Q: The target is a cupin domain protein from Chloroflexota: MKGRLTEMSYFYDLKEIKRKQLAPGVTTKLIWGDKIMISVIEMEPYSIVPVHSHVHEQAGLCVQGEMDFTIGGQTKRIGVNQGWMIPGGVEHSVQNLDGWSLALDLFSPPREEYKKLVVEYFDEFLRPGK

The starting minibinder is: MDYVEVIIREEVALKIKERLEKRGVELEVLKPTSSGFVVVRLSSLPGSGKEYNPEELMEILTELNRKVREESR

A: All structures and binding effects here are predictions, with no binder made or tested.

Q: What does tryptophan in place of the binder's Arg9 do?

A: Arg9, on strand 1, has no assignable contacts, because the starting design has no reliable pose. The mutant is less likely to bind, by the model. Its pose is also uncertain, and the start remains the reference.

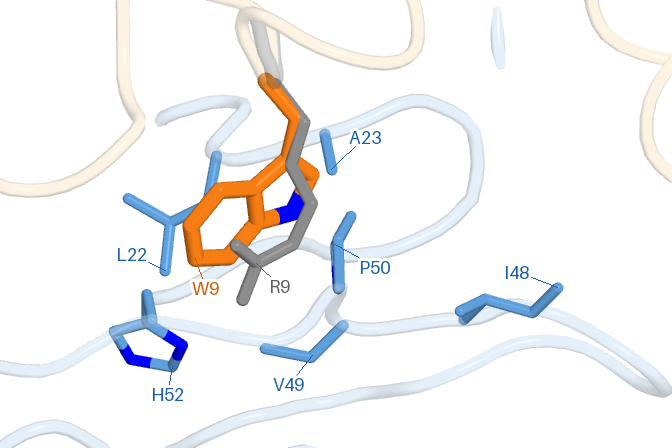
Tryptophan (orange) in place of Arg9 (gray), with the old binder overlaid on the new pose and target Ile48, Pro50 and His52 in blue. Only one of the repeated predictions is pictured each time, with dashes for its possible hydrogen bonds; the text counts only contacts that most of the models share.

Q: And asparagine, methionine, valine and tyrosine in place of Phe37, Glu55, Asn65 and Arg73, respectively?

A: These span strand 3, helix 2 and the tail, with no dependable contacts. The set is predicted to destabilize the complex, and no trustworthy pose explains why.

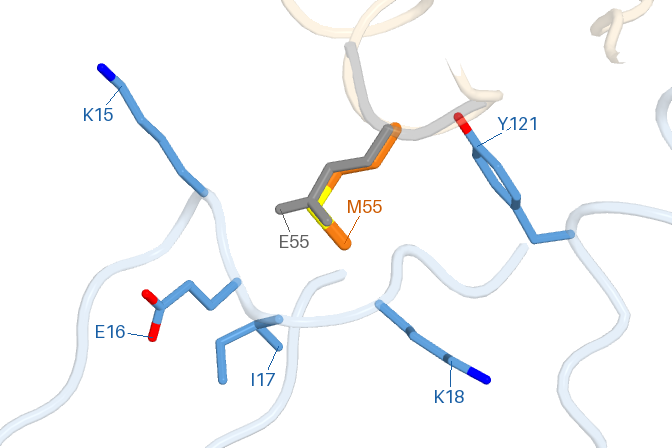
Methionine in place of Glu55, overlaid near target Lys18 and Tyr121.

Q: Tryptophan in place of Tyr3?

A: This loop residue's partners are likewise unknown. Binding is less likely, by the model, and the placement stays unresolved.

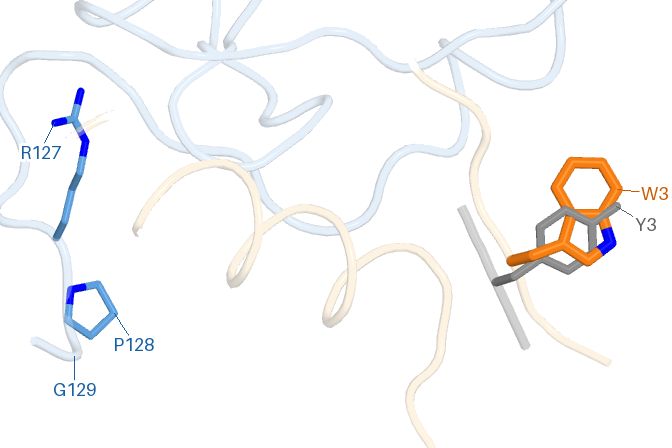
Tryptophan in place of Tyr3, near target Arg127 and Pro128.

Q: What about asparagine in place of Ser35 and serine in place of Phe37?

A: Neither loop residue Ser35 nor strand residue Phe37 has a definite partner. This design is far more likely to bind, by the model, and becomes the reference. A pose emerges, with Ser37 hydrogen bonding to target Gln95 and Asn35 grazing target Thr75. A small hydroxyl may suit this polar patch better than a ring, though neither mutation is isolated.

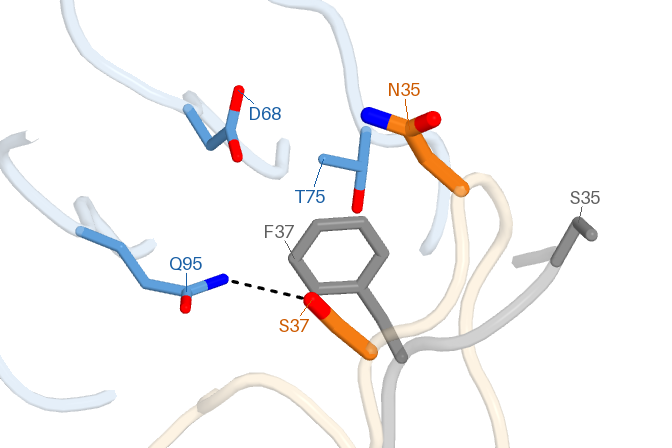
Asparagine and serine in place of Ser35 and Phe37, near target Thr75 and Gln95.

Q: Valine, methionine, threonine and leucine in place of Ile7, Arg9, Asn53 and Glu70?

A: On strand 1, Ile7 lies against target Val51 and Thr70, and Arg9's backbone bonds to target Gln95. Helix residue Glu70 meets target Tyr46, while loop residue Asn53 has no lasting partner. The combination is predicted to stabilize the complex and is carried forward. Val7 keeps Thr70, Met9 skims Gln95, Leu70 keeps Tyr46, and Thr53 stays free. Leucine may suit the aromatic ring better, but credit cannot be assigned.

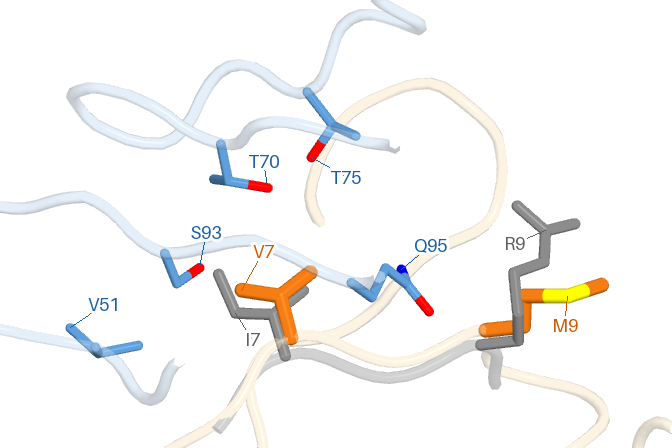
Valine and methionine in place of Ile7 and Arg9, near target Thr70 and Gln95.

Q: Asparagine in place of Tyr52?

A: This loop position makes no steady target contact. Predicted stability is essentially unchanged, so the reference stays. Asparagine finds no partner either, which probably explains it.

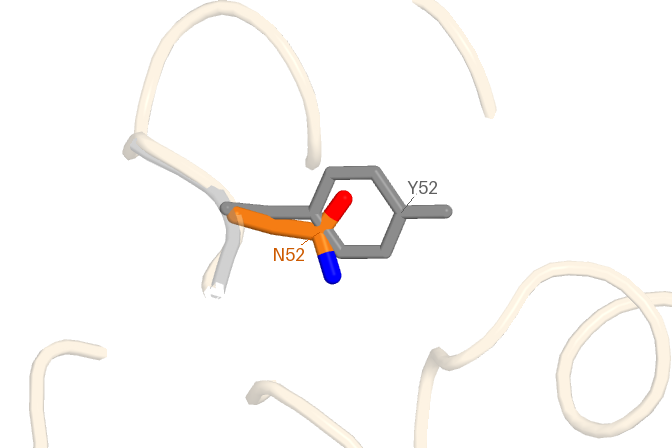
Asparagine in place of Tyr52, overlaid, with no target residue nearby.

Q: Glutamine in place of Val7?

A: Valine rests on target Thr70. The mutation is predicted to destabilize the complex greatly. Gln7 hydrogen bonds to target Thr70 and Thr75, and through its backbone to Gln95, but binder Thr33 and Ser34 lose their bonds to Thr75. The longer polar side chain seems to displace more useful interactions.

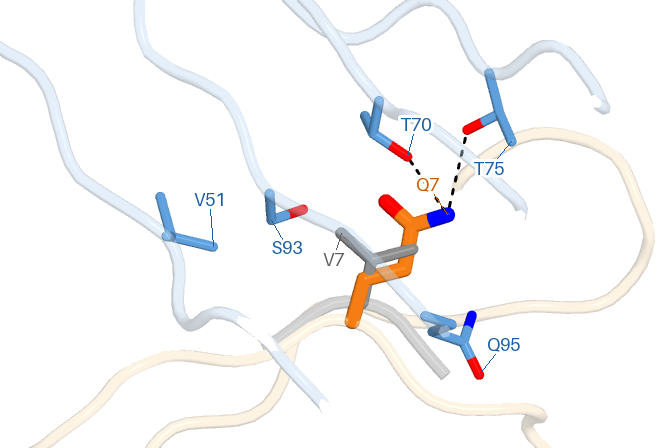
Glutamine in place of Val7, near target Thr70, Thr75 and Gln95.

Q: Histidine in place of Thr33?

A: Thr33, on strand 2, touches target Gly73 and hydrogen bonds to target Thr75. By the model, histidine makes binding less likely. It keeps both contacts, reaches target Thr70 and bonds to Gly73's backbone, but binder Ser34 loses its bond to Thr75's backbone. The ring may push its neighbour out of position.

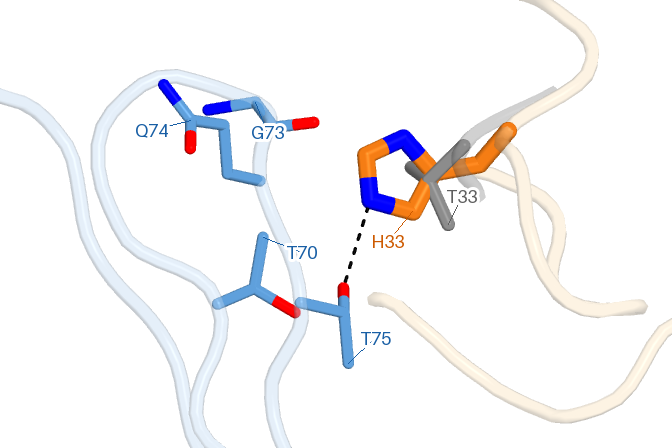
Histidine in place of Thr33, overlaid near target Gly73 and Thr75.

Q: Arginine in place of Val39?

A: Valine, on strand 3, has no persistent target contact. This step is predicted to stabilize the complex and gives the new reference. Arg39 lies against target Val51 and forms a salt bridge with target Glu91, so length and positive charge probably both help.

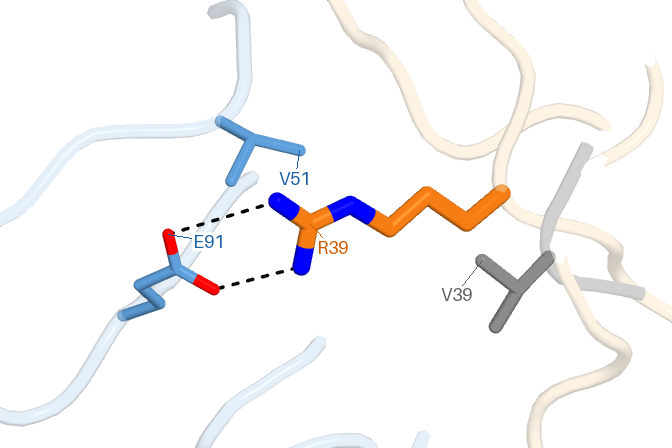
Arginine in place of Val39, near target Val51 and Glu91.

Q: Tryptophan in place of Val6, with phenylalanine in place of Glu55?

A: Val6, on strand 1, sits against target Ile48 and Pro50, and Glu55 against target Tyr121 and Phe122. The pair is far less likely to bind, by the model. Trp6 loses Pro50, Phe55 trades Tyr121 for target Pro24, and binder Met9 and Ser37 lose their hydrogen bonds to target Gln95. The added bulk plausibly unseats the binder.

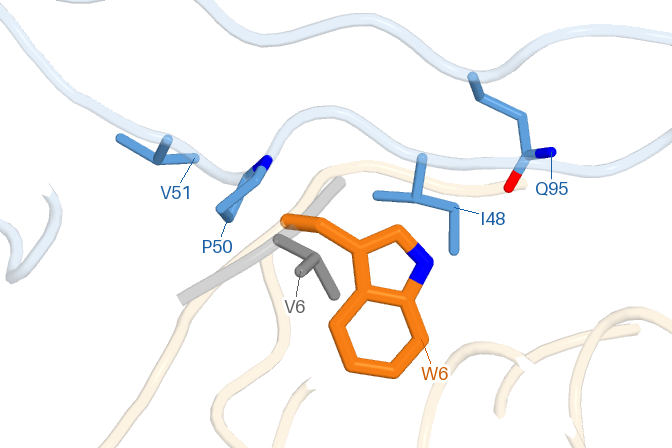
Tryptophan in place of Val6, near target Ile48 and Pro50.

Q: Proline in place of Asp2 and methionine in place of Thr33?

A: Loop residue Asp2 forms a salt bridge with target Arg127, and Thr33 contacts target Gly73 and Thr75. Binding is about as likely as before, by the model, and neither mutation is kept. Only Met33's contact with Gly73 survives, suggesting that the bridge and the threonine's hydrogen bond are dispensable.

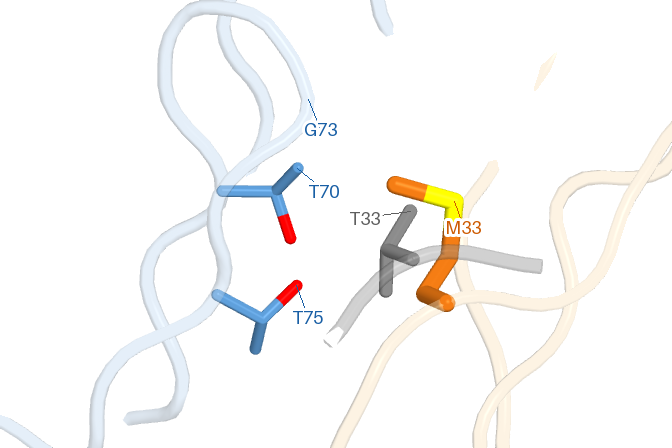
Methionine in place of Thr33, near target Gly73 and Thr75.

Q: Serine in place of Glu59?

A: Glu59, on helix 2, leans on target Pro24. The prediction hardly moves, and the reference stands. Serine only brushes the proline, so this contact probably contributes little.

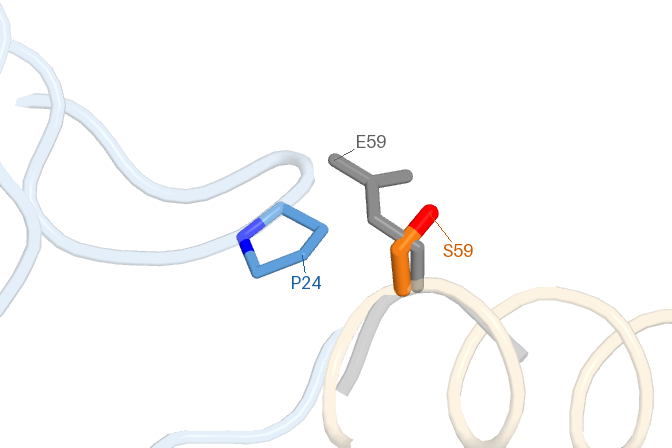
Serine in place of Glu59, near target Pro24.

Q: Isoleucine, threonine, asparagine and lysine in place of Tyr3, Asn35, Arg66 and Arg69?

A: Tyr3 touches target Pro128, Asn35 target Thr75, and both helix 2 arginines target Tyr46. Together the mutations are predicted to destabilize the complex. The Tyr46 contacts persist, but Ile3 and Thr35 disengage. Although binder Thr33 gains contacts, Met9, Ser34 and Ser37 lose hydrogen bonds to the target, which may account for the cost.

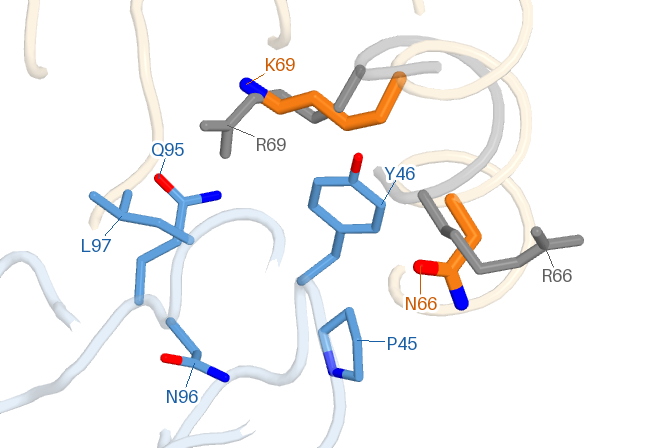
Asparagine and lysine in place of Arg66 and Arg69, near target Tyr46.

Q: Leucine in place of Asp2 and methionine in place of Tyr3?

A: The originals meet target Arg127 and Pro128, respectively. Modelled stability stays about level, and the reference is retained. Leu2 finds target Leu126 and Met3 finds Arg127, while binder Ser37 loses its bond to target Gln95. New packing may offset the lost polar contacts.

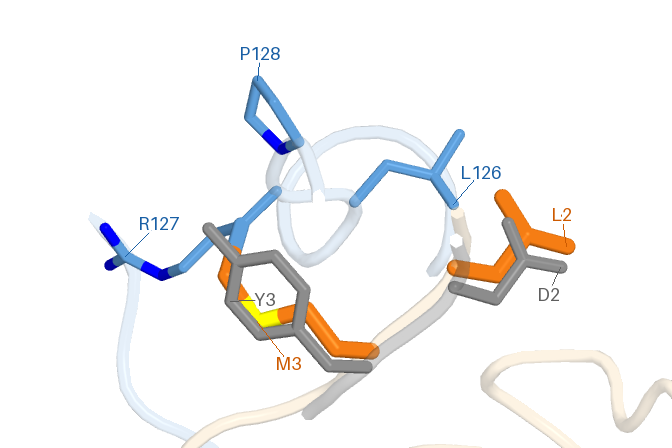
Leucine and methionine in place of Asp2 and Tyr3, near target Leu126 and Arg127.

Q: Isoleucine in place of Arg39 and serine in place of Thr62?

A: Arg39 engages target Val51 and Glu91, and Thr62, on helix 2, touches target Pro24. The model finds this design less likely to bind. Ser62 keeps its contact, whereas Ile39 loses both partners, the likelier cause.

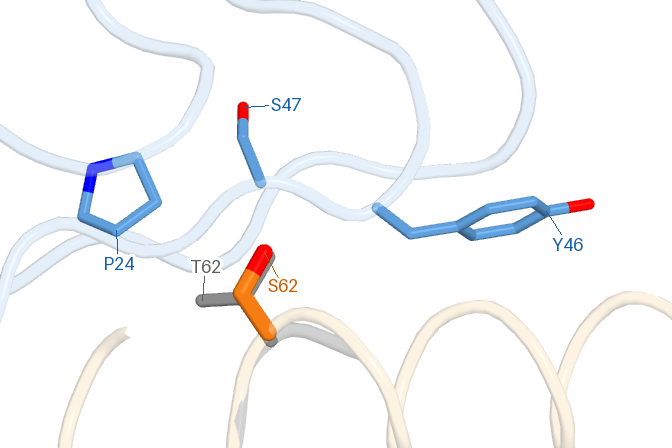
Serine in place of Thr62, near target Pro24.

Q: And lysine in place of Arg39?

A: The same contacts with target Val51 and Glu91 are at stake. This step is predicted to be roughly neutral, so arginine stays. Lysine preserves both, suggesting that either long, positive side chain serves.

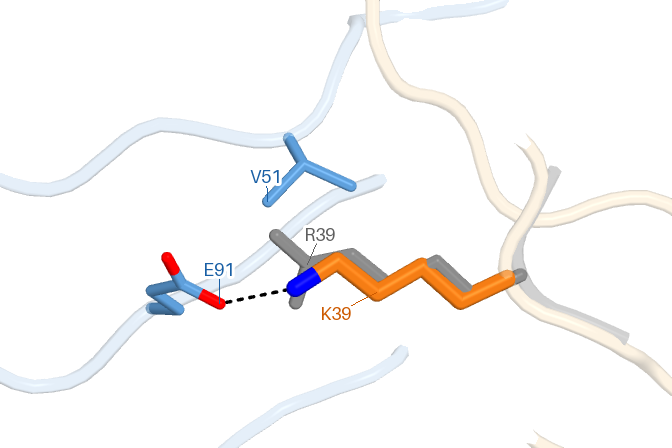
Lysine in place of Arg39, near target Val51 and Glu91.

Q: Tyrosine in place of Ile8 and asparagine in place of Ser37?

A: Ile8, on strand 1, lightly contacts target Ile48 and Gln95, and Ser37 bonds to that glutamine. Binding becomes far less likely, by the model. No reliable pose remains. Both replacements are larger, so crowding is possible, but no contacts confirm it.

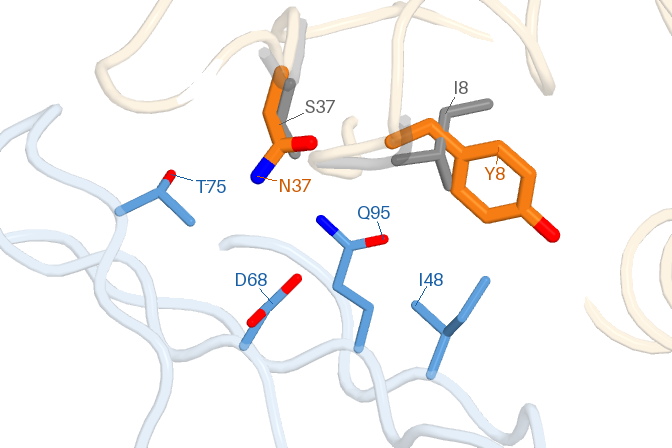
Tyrosine and asparagine in place of Ile8 and Ser37, laid onto the earlier pose near target Ile48 and Gln95.

Q: Aspartate in place of Met58 and leucine in place of Thr62?

A: From helix 2, Met58 nestles among target Pro24, Ile48, Pro50 and Phe122, and Thr62 shares Pro24. The prediction is a strongly destabilized complex, without a dependable pose. Putting a charge in that hydrophobic patch is a likely cause, though leucine's bulk could contribute.

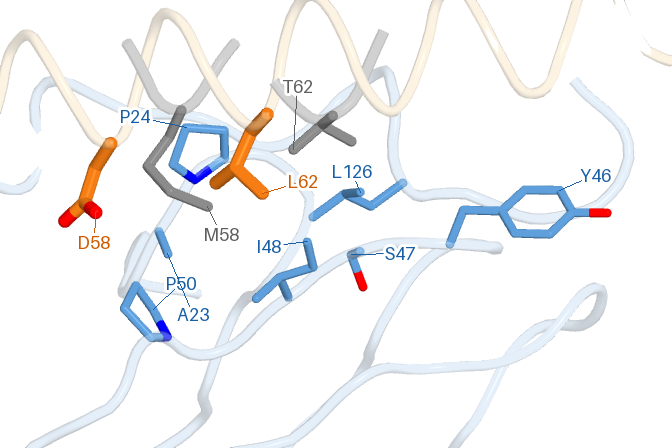
Aspartate and leucine in place of Met58 and Thr62, near target Pro24, Ile48 and Pro50.

Q: Isoleucine, arginine, valine and lysine in place of Val7, Lys31, Leu64 and Arg69?

A: Val7 touches target Thr70 and Arg69 target Tyr46, while Lys31 on strand 2 and Leu64 on helix 2 lack steady target partners. This variant is less likely to bind, by the model. Ile7 adds target Val51 and Lys69 keeps Tyr46, but binder Met9 and Ser37 lose their bonds to target Gln95, perhaps outweighing the extra packing.

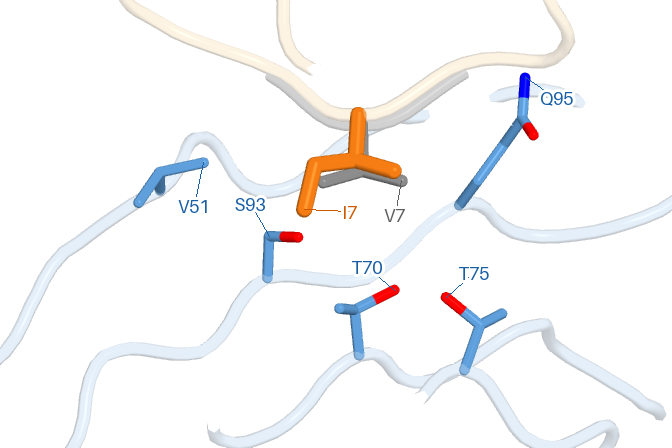
Isoleucine in place of Val7, near target Val51, Thr70 and Gln95.

Q: Which design comes out best?

A: The reference carrying Val7, Met9, Asn35, Ser37, Arg39, Thr53 and Leu70. By the model, it has a confident interface and is far more likely to bind than the start: MDYVEVVIMEEVALKIKERLEKRGVELEVLKPTSNGSVRVRLSSLPGSGKEYTPEELMEILTELNRKVRLESR

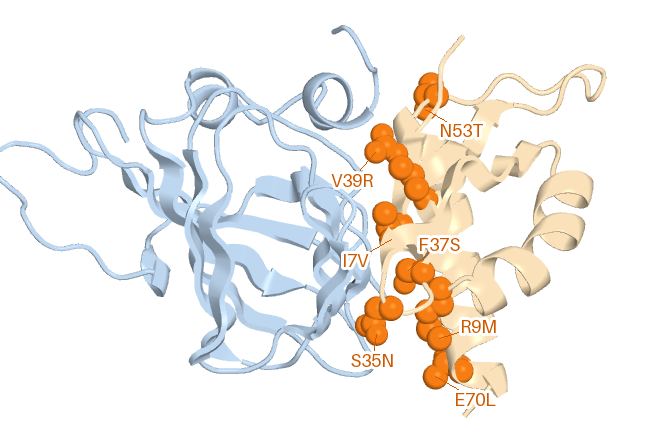
The final complex, with the target pale blue, the binder pale orange and the mutated side chains as orange spheres.

Q: What does this target want from a binder?

A: The predictions favor hydrophobic packing from binder Val6 and Met58 on the patch around target Ile48 and Pro50, with the end of helix 2 covering target Tyr46 and binder Glu5 pairing backbones with target Val51. They favor compact side chains at binder positions 7 and 37, valine and serine here, intact hydrogen bonds to target Thr75 and Gln95, and arginine or lysine at binder position 39 facing target Glu91. Binder positions 2, 52 and 59 appear tolerant.

They disfavor glutamine at binder position 7 and histidine at 33, whose new hydrogen bonds come at a neighbour's expense. Judging only from combined mutations, they also argue against bulky rings at 6 and 8 and a negative charge at 58.